Mutating a minibinder against a phage head-tail connector protein

The target is a phage gp6-like head-tail connector protein from Neisseriales, or possibly one domain of it. The site spans several helices and the loops near its C-terminus.

Target sequence: MPAVVTQRSAAAVLTLGEIKQQCRIDPDITDEDVLLAQIERAAVKSAEARIGGPVLDAVCTDTLDAWPSLPWLHLGIAGAREVTGVTVRQAGQRQPVALSAFHVAADGRLLCLKPRNGWPPVDREPGAIEISYLAGFGASPDAVPDDLRQWLRFRVATLYAYREEISSGNAVELPGCVVDSLISHYRPDGVAL

Starting binder, 63 residues: GLSIEEVKQLDLSDVTYVEFIDLGIGIVEVLFRANGKQYPVDLPKSQEDKAEKLADELNSLIR

Predicted starting complex, target first:
Amino acid sequence: MPAVVTQRSAAAVLTLGEIKQQCRIDPDITDEDVLLAQIERAAVKSAEARIGGPVLDAVCTDTLDAWPSLPWLHLGIAGAREVTGVTVRQAGQRQPVALSAFHVAADGRLLCLKPRNGWPPVDREPGAIEISYLAGFGASPDAVPDDLRQWLRFRVATLYAYREEISSGNAVELPGCVVDSLISHYRPDGVAL
Amino acid sequence: GLSIEEVKQLDLSDVTYVEFIDLGIGIVEVLFRANGKQYPVDLPKSQEDKAEKLADELNSLIR
Repeated sequence: MPAVVTQRSAAAVLTLGEIKQQCRIDPDITDEDVLLAQIERAAVKSAEARIGGPVLDAVCTDTLDAWPSLPWLHLGIAGAREVTGVTVRQAGQRQPVALSAFHVAADGRLLCLKPRNGWPPVDREPGAIEISYLAGFGASPDAVPDDLRQWLRFRVATLYAYREEISSGNAVELPGCVVDSLISHYRPDGVAL
Repeated sequence: GLSIEEVKQLDLSDVTYVEFIDLGIGIVEVLFRANGKQYPVDLPKSQEDKAEKLADELNSLIR
């Protein structure tokens, strides 16, 4: 069932100073500051696709039609840290379920949700169950691990150079590079993204 | 751990398909996933049809 990021952080992971240092741009030159900010967002989006979850803390929602037959389920977005709400459709209305009805435990970079006393009752219908949770390394750029931060620096420089090739009409396909292995370990098996 | 049957099924469940990502700066990314590995390719957005064709061709190879 779908797992989506419903609220993203607006904060940058890399500062303009960090981006300029990586791209060898004089920090006093501000002509491309808007572009560099856009490139930073592209680099983060590129990282999130690879790791299967948000870098900075985001609100996520998993939607299910019914509880599984097994007495546990994995939330679909990597880096999930805290379940913030569960609602179910019951008797034609969406009702909150007390979070105390569940155990939440990490299984690598996925959260595992387990009922304490069996799954709560729910009407069986599309979208009957919604699970809201927080995922990410933290709310602050300082919470981003050094290897992921370093990958983002390389990615920003790569995107900056490639955009110049596109502007000059010389761009060809750009395959992934060896540094992608820096962050491959963040993507767990079974992530929905 | 997993049973022998579950391990066999896990090998098949490791196959994922190509994702198309608009990076928003005139660049699109095709991200192919298979057997626990990822194979990104960046393309100019002006070649978006080529990116979609690449995604379709790679997905057909998995099938």

All structures and outcomes here are computed predictions, with no experimental check. Each design is compared with the parent, the best design so far.

I25N is predicted to hurt binding badly. The binder's loop residue Ile25 rests against target Gln38, Ile39, Ala42 and Leu159. Asn25 keeps only Ala42, and the binder shifts. A short polar amide is probably a poor match for this largely nonpolar patch.

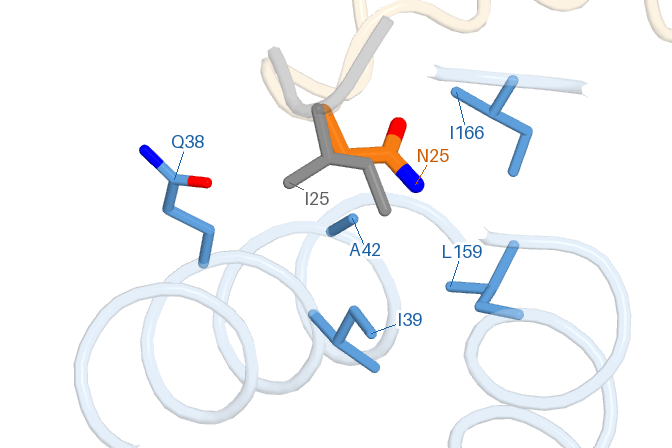
I25N near target Gln38, Ile39, Ala42 and Leu159, with the old side chain gray, the new one orange and target residues blue. In every panel, a dashed line is a polar contact in that particular model; some don't hold up in repeat predictions, and the text doesn't count them.

E29Y is computed to bind far worse than the parent. Glu29, on the binder's second strand, forms salt bridges with target Arg50 and Arg155 and a hydrogen bond to Ser46. The variant cannot be placed reliably, so its contacts are unknown; lost charge and added bulk are both plausible causes.

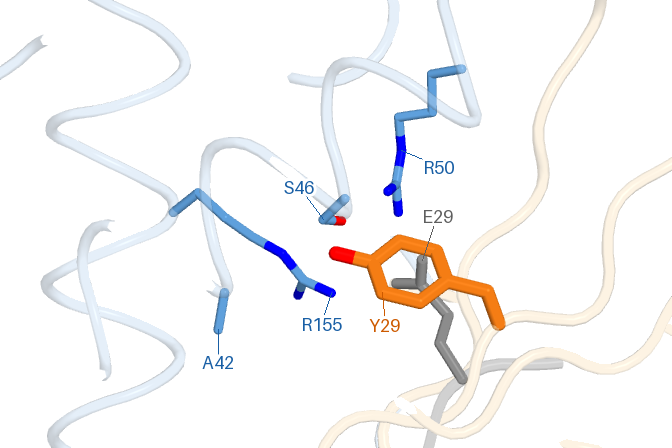
E29Y laid onto the parent's pose, near target Ser46, Arg50 and Arg155.

Carrying V41Y/D42W, the binder is expected to attach less firmly. On its third strand, Val41 only grazes the target, whereas Tyr41 leans on target Glu173. Trp42 reaches target Thr158, Leu159 and Ile166, but gives up Asp42's salt bridge to Arg155 and backbone hydrogen bonds to Tyr162 and Leu174, forming one to Val172 instead. Either mutation could be responsible.

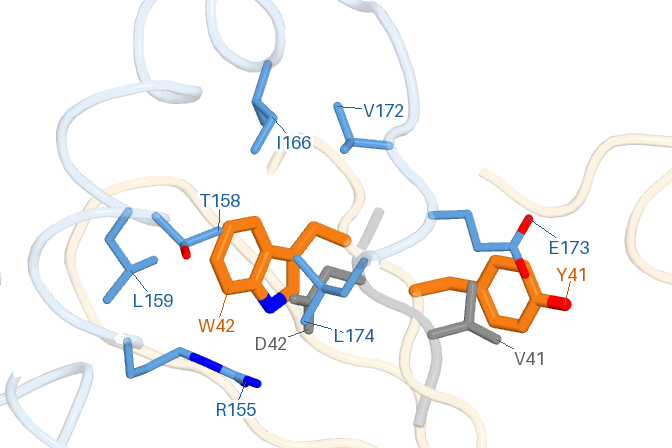
V41Y/D42W near target Arg155, Leu159, Ile166, Glu173 and Leu174.

The prediction for L31V/V41M: much worse binding. Leu31, on the binder's second strand, touches target Ala49, which the shorter valine no longer reaches. Met41 finds no lasting contact, and the binder shifts. The two effects cannot be separated.

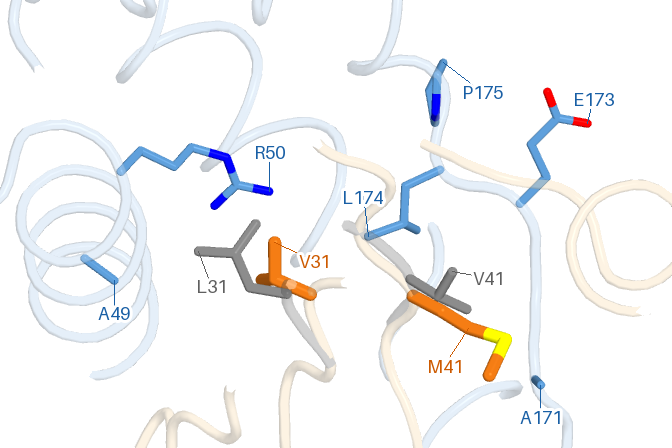
L31V/V41M near target Ala49, Arg50, Glu173, Leu174 and Pro175.

K50S seems not to matter for predicted binding. Lys50, in the binder's second helix, pairs with target Glu173, while serine has no stable partner. That salt bridge appears dispensable, and the parent stays.

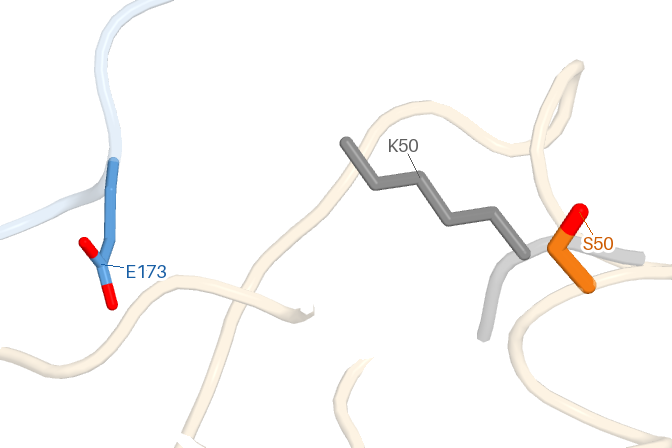
K50S near target Glu173.

Against the parent, L23W has far worse modelled binding. The binder's loop residue Leu23 sits against target Ala42 and Ser46. With tryptophan, no dependable pose emerges; the double ring may be too large for the space beside this helix.

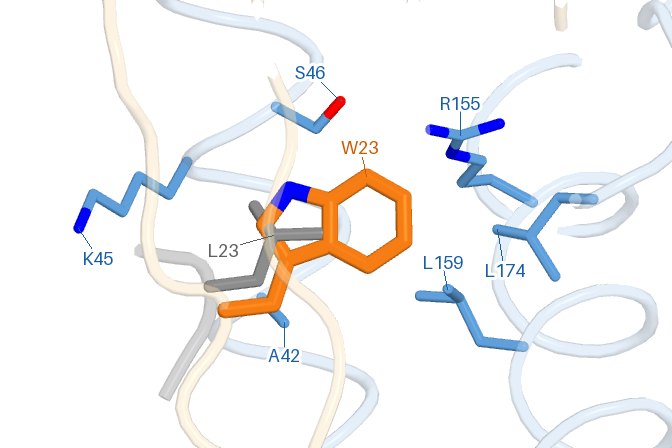
L23W near target Ala42, Lys45, Ser46 and Arg155.

With L23F, the binder should attach about as firmly, by prediction. Phe23 keeps leucine's contacts with target Ala42 and Ser46, so a single ring apparently fits. Elsewhere, binder Glu29 loses its hydrogen bond to Ser46, and Gly1 gains one to target Leu174. Leucine is retained.

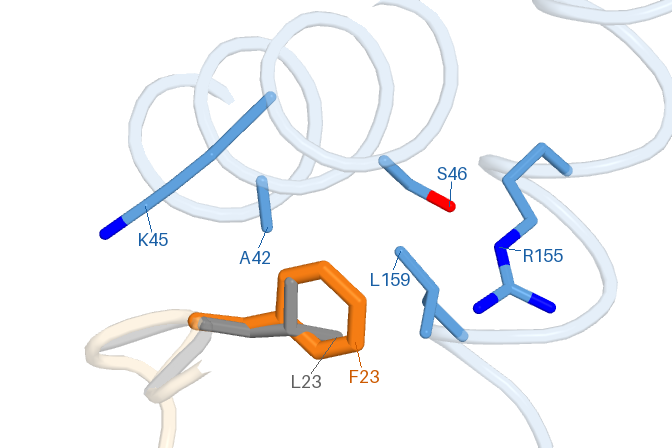
L23F near target Ala42, Lys45 and Ser46.

The computed verdict on I25Q: worse binding. Binder Gln25 hydrogen-bonds to target Gln38, but lacks isoleucine's contacts with Ile39, Ala42 and Leu159, and the pose moves. As with asparagine, a polar side chain seems unable to replace the hydrophobic packing.

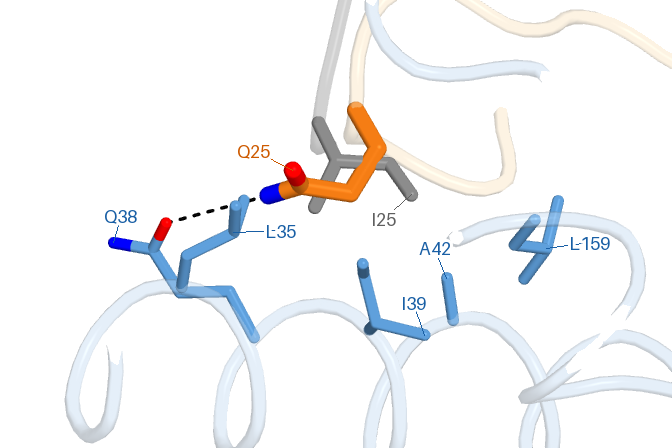
I25Q near target Gln38, Ile39, Ala42 and Leu159.

G24F/P40F is predicted to help binding greatly. In the binder's loop, Gly24 has no lasting contact, whereas Phe24 lies against target Arg41, Ala42 and Lys45. On the third strand, Phe40 keeps proline's contact with target Arg50 and trades those with Gly176 for Asp180. Aromatic rings can cover the nonpolar stems of arginine and lysine, which may explain the gain, though neither mutation is tested alone. This design becomes the parent.

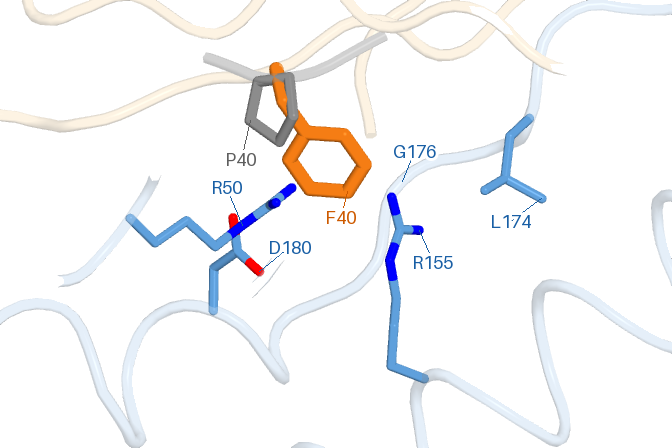
P40F near target Arg50, Gly176 and Asp180.

D42W alone is computed to bind worse than the new parent. Binder Trp42 again contacts target Thr158, Leu159 and Ile166, and again loses the Arg155 salt bridge and the hydrogen bonds to Tyr162 and Leu174. The binder shifts as well. The extra nonpolar contact apparently does not repay the lost polar anchoring.

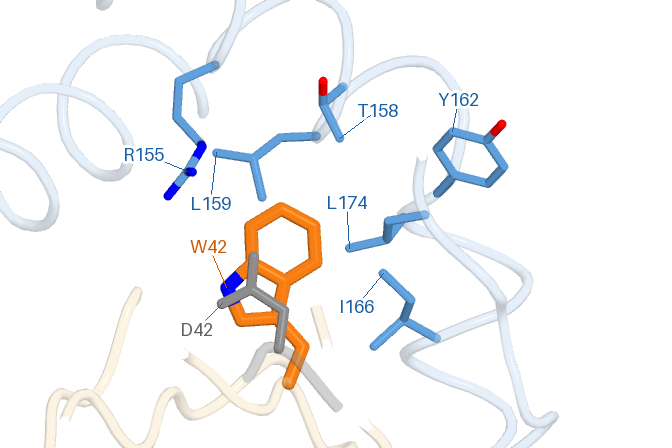
D42W near target Arg155, Leu159, Tyr162, Ile166 and Leu174.

Carrying I27Y, the binder is expected to hold much less firmly. Ile27, on its second strand, nestles against target Tyr162 and Ile166. Tyrosine leaves Tyr162, extends to Ala171 and Leu174, and hydrogen-bonds to the Val172 backbone. Binder Ile25 loses target Ile39, and Asp42 its bond to Tyr162, suggesting that the ring disturbs its neighbours.

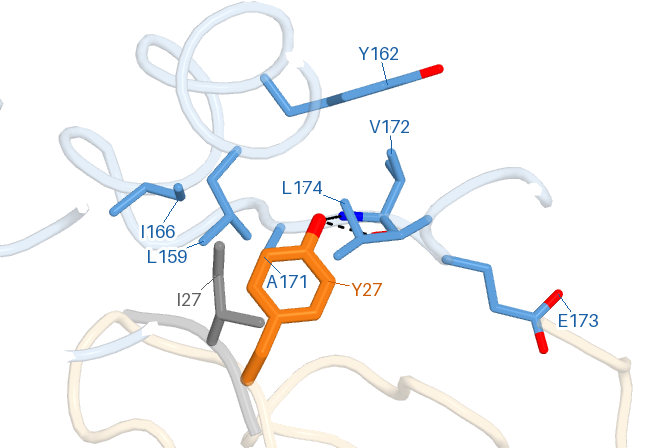
I27Y near target Tyr162, Ile166, Ala171, Val172 and Leu174.

In short, P44F is predicted to bind far worse. Pro44, on the binder's third strand, touches target Ile166 and Ala171. Phenylalanine adds Glu165 and Leu174, but binder Ile27 and Asp42 lose contacts with target Tyr162, and Ile25 with Ile39. Bulk again seems disruptive, and proline's rigidity may also be missed.

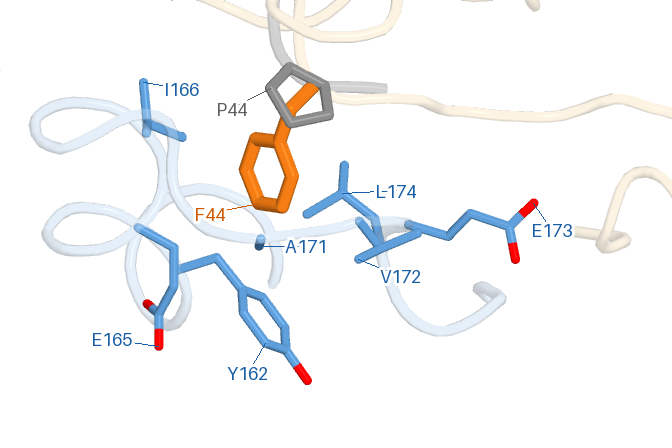
P44F near target Glu165, Ile166, Ala171 and Leu174.

L31R appears very harmful to modelled binding. In this parent, binder Leu31 lies against target Ala49 and Arg50. Arginine hydrogen-bonds to their backbones and touches Pro188, but with the binder docked differently. A long, positive side chain probably suits this arginine-rich area poorly.

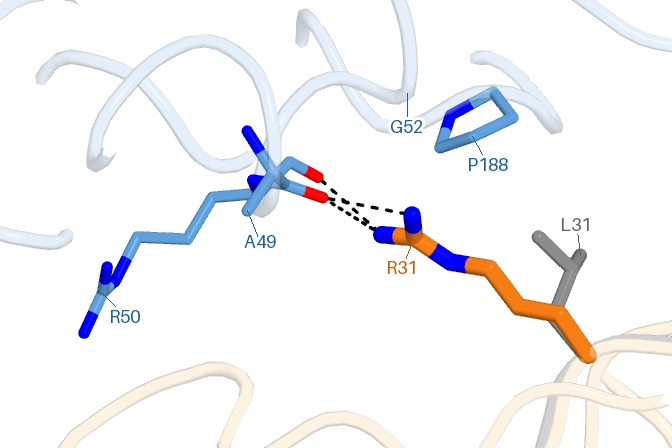
L31R, with the parent laid onto the new pose, near target Ala49, Arg50 and Pro188.

Compared with the parent, K53E has better predicted binding. Position 53, in the binder's second helix, makes no sustained target contact with either side chain, so contacts do not explain the gain. A more negative binder might suit the site's arginines. The mutation is carried forward.

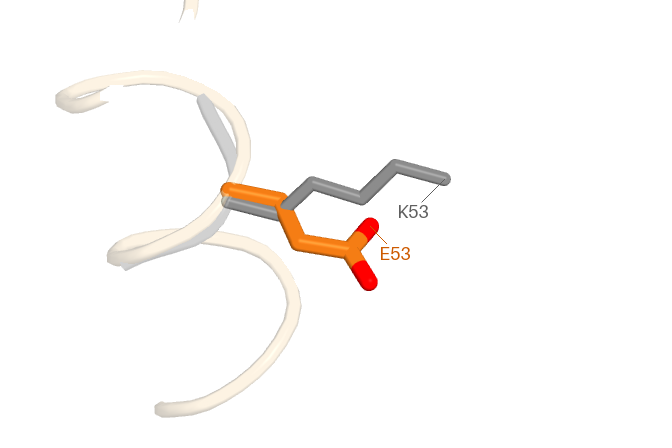
K53E, with no target residue close enough to draw.

With Y39E added, the binder is expected to attach more firmly. Neither tyrosine nor glutamate at this third-strand position has a lasting target partner. Added negative charge is again only a possible explanation. This design becomes the parent.

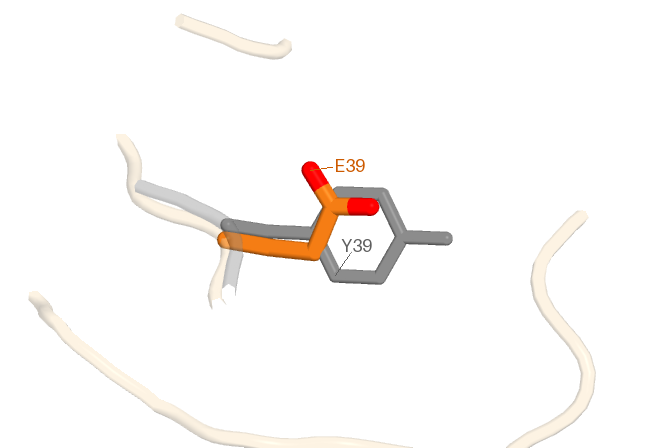
Y39E, with no target residue near enough to show.

The prediction for E29D: worse binding. Binder Asp29 keeps the salt bridges to target Arg50 and Arg155 but loses the hydrogen bond to Ser46, while Gly1 loses one to target Pro175. L23F shed the Ser46 bond without a net penalty, so aspartate's shorter reach may matter beyond that bond.

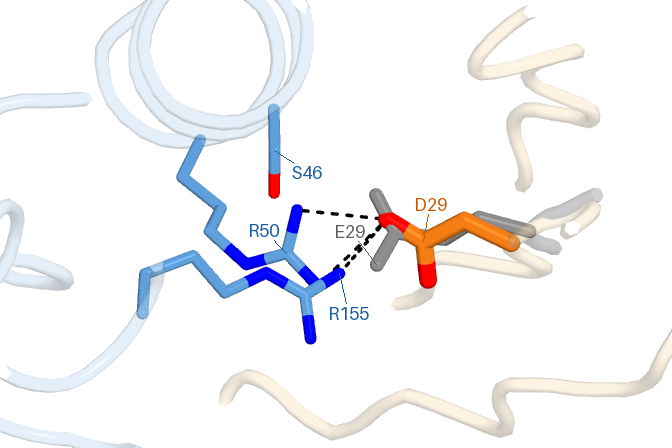
E29D near target Ser46, Arg50 and Arg155.

The best design carries G24F/Y39E/P40F/K53E. It has a confidently modelled interface and is predicted to bind far better than the start.

Final sequence: GLSIEEVKQLDLSDVTYVEFIDLFIGIVEVLFRANGKQEFVDLPKSQEDKAEELADELNSLIR

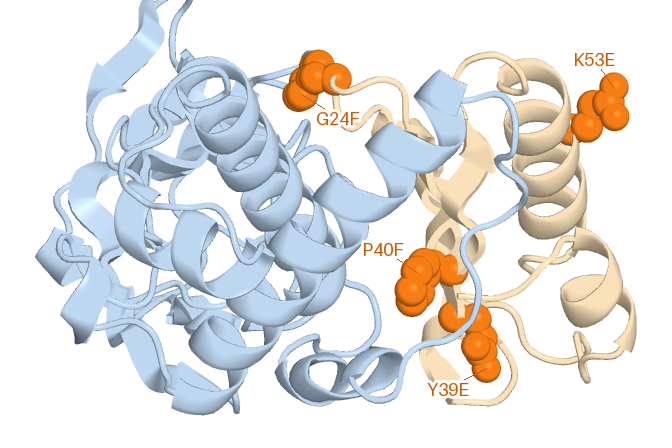
The final complex, with the target pale blue, the binder pale orange and the side chains that differ from the start as orange spheres.

For this target, the predictions favor two acidic anchors on the binder: glutamate at 29, reaching target Arg50, Arg155 and Ser46, and aspartate at 42, pairing with Arg155. They also favor closely fitted hydrophobic residues: binder Ile25 on target Ile39, Ala42 and Leu159; Ile27 on Tyr162 and Ile166; Leu31 on Ala49 and Arg50; and Pro44 on Ile166. Binder position 23 accepts leucine or phenylalanine.

Phenylalanines at binder positions 24 and 40 are favored as a pair, over target Lys45 and Arg50 respectively. Glutamates at binder positions 39 and 53 help predicted binding without steady contact, while binder Lys50 is optional.

The predictions argue against polar amides at 25, tyrosine or aspartate at 29, arginine at 31, tryptophan at 23 or 42, and the aromatic rings tried at 27 and 44. Around target Tyr162 and Ile166, preserving the existing fit appears to matter more than adding contacts.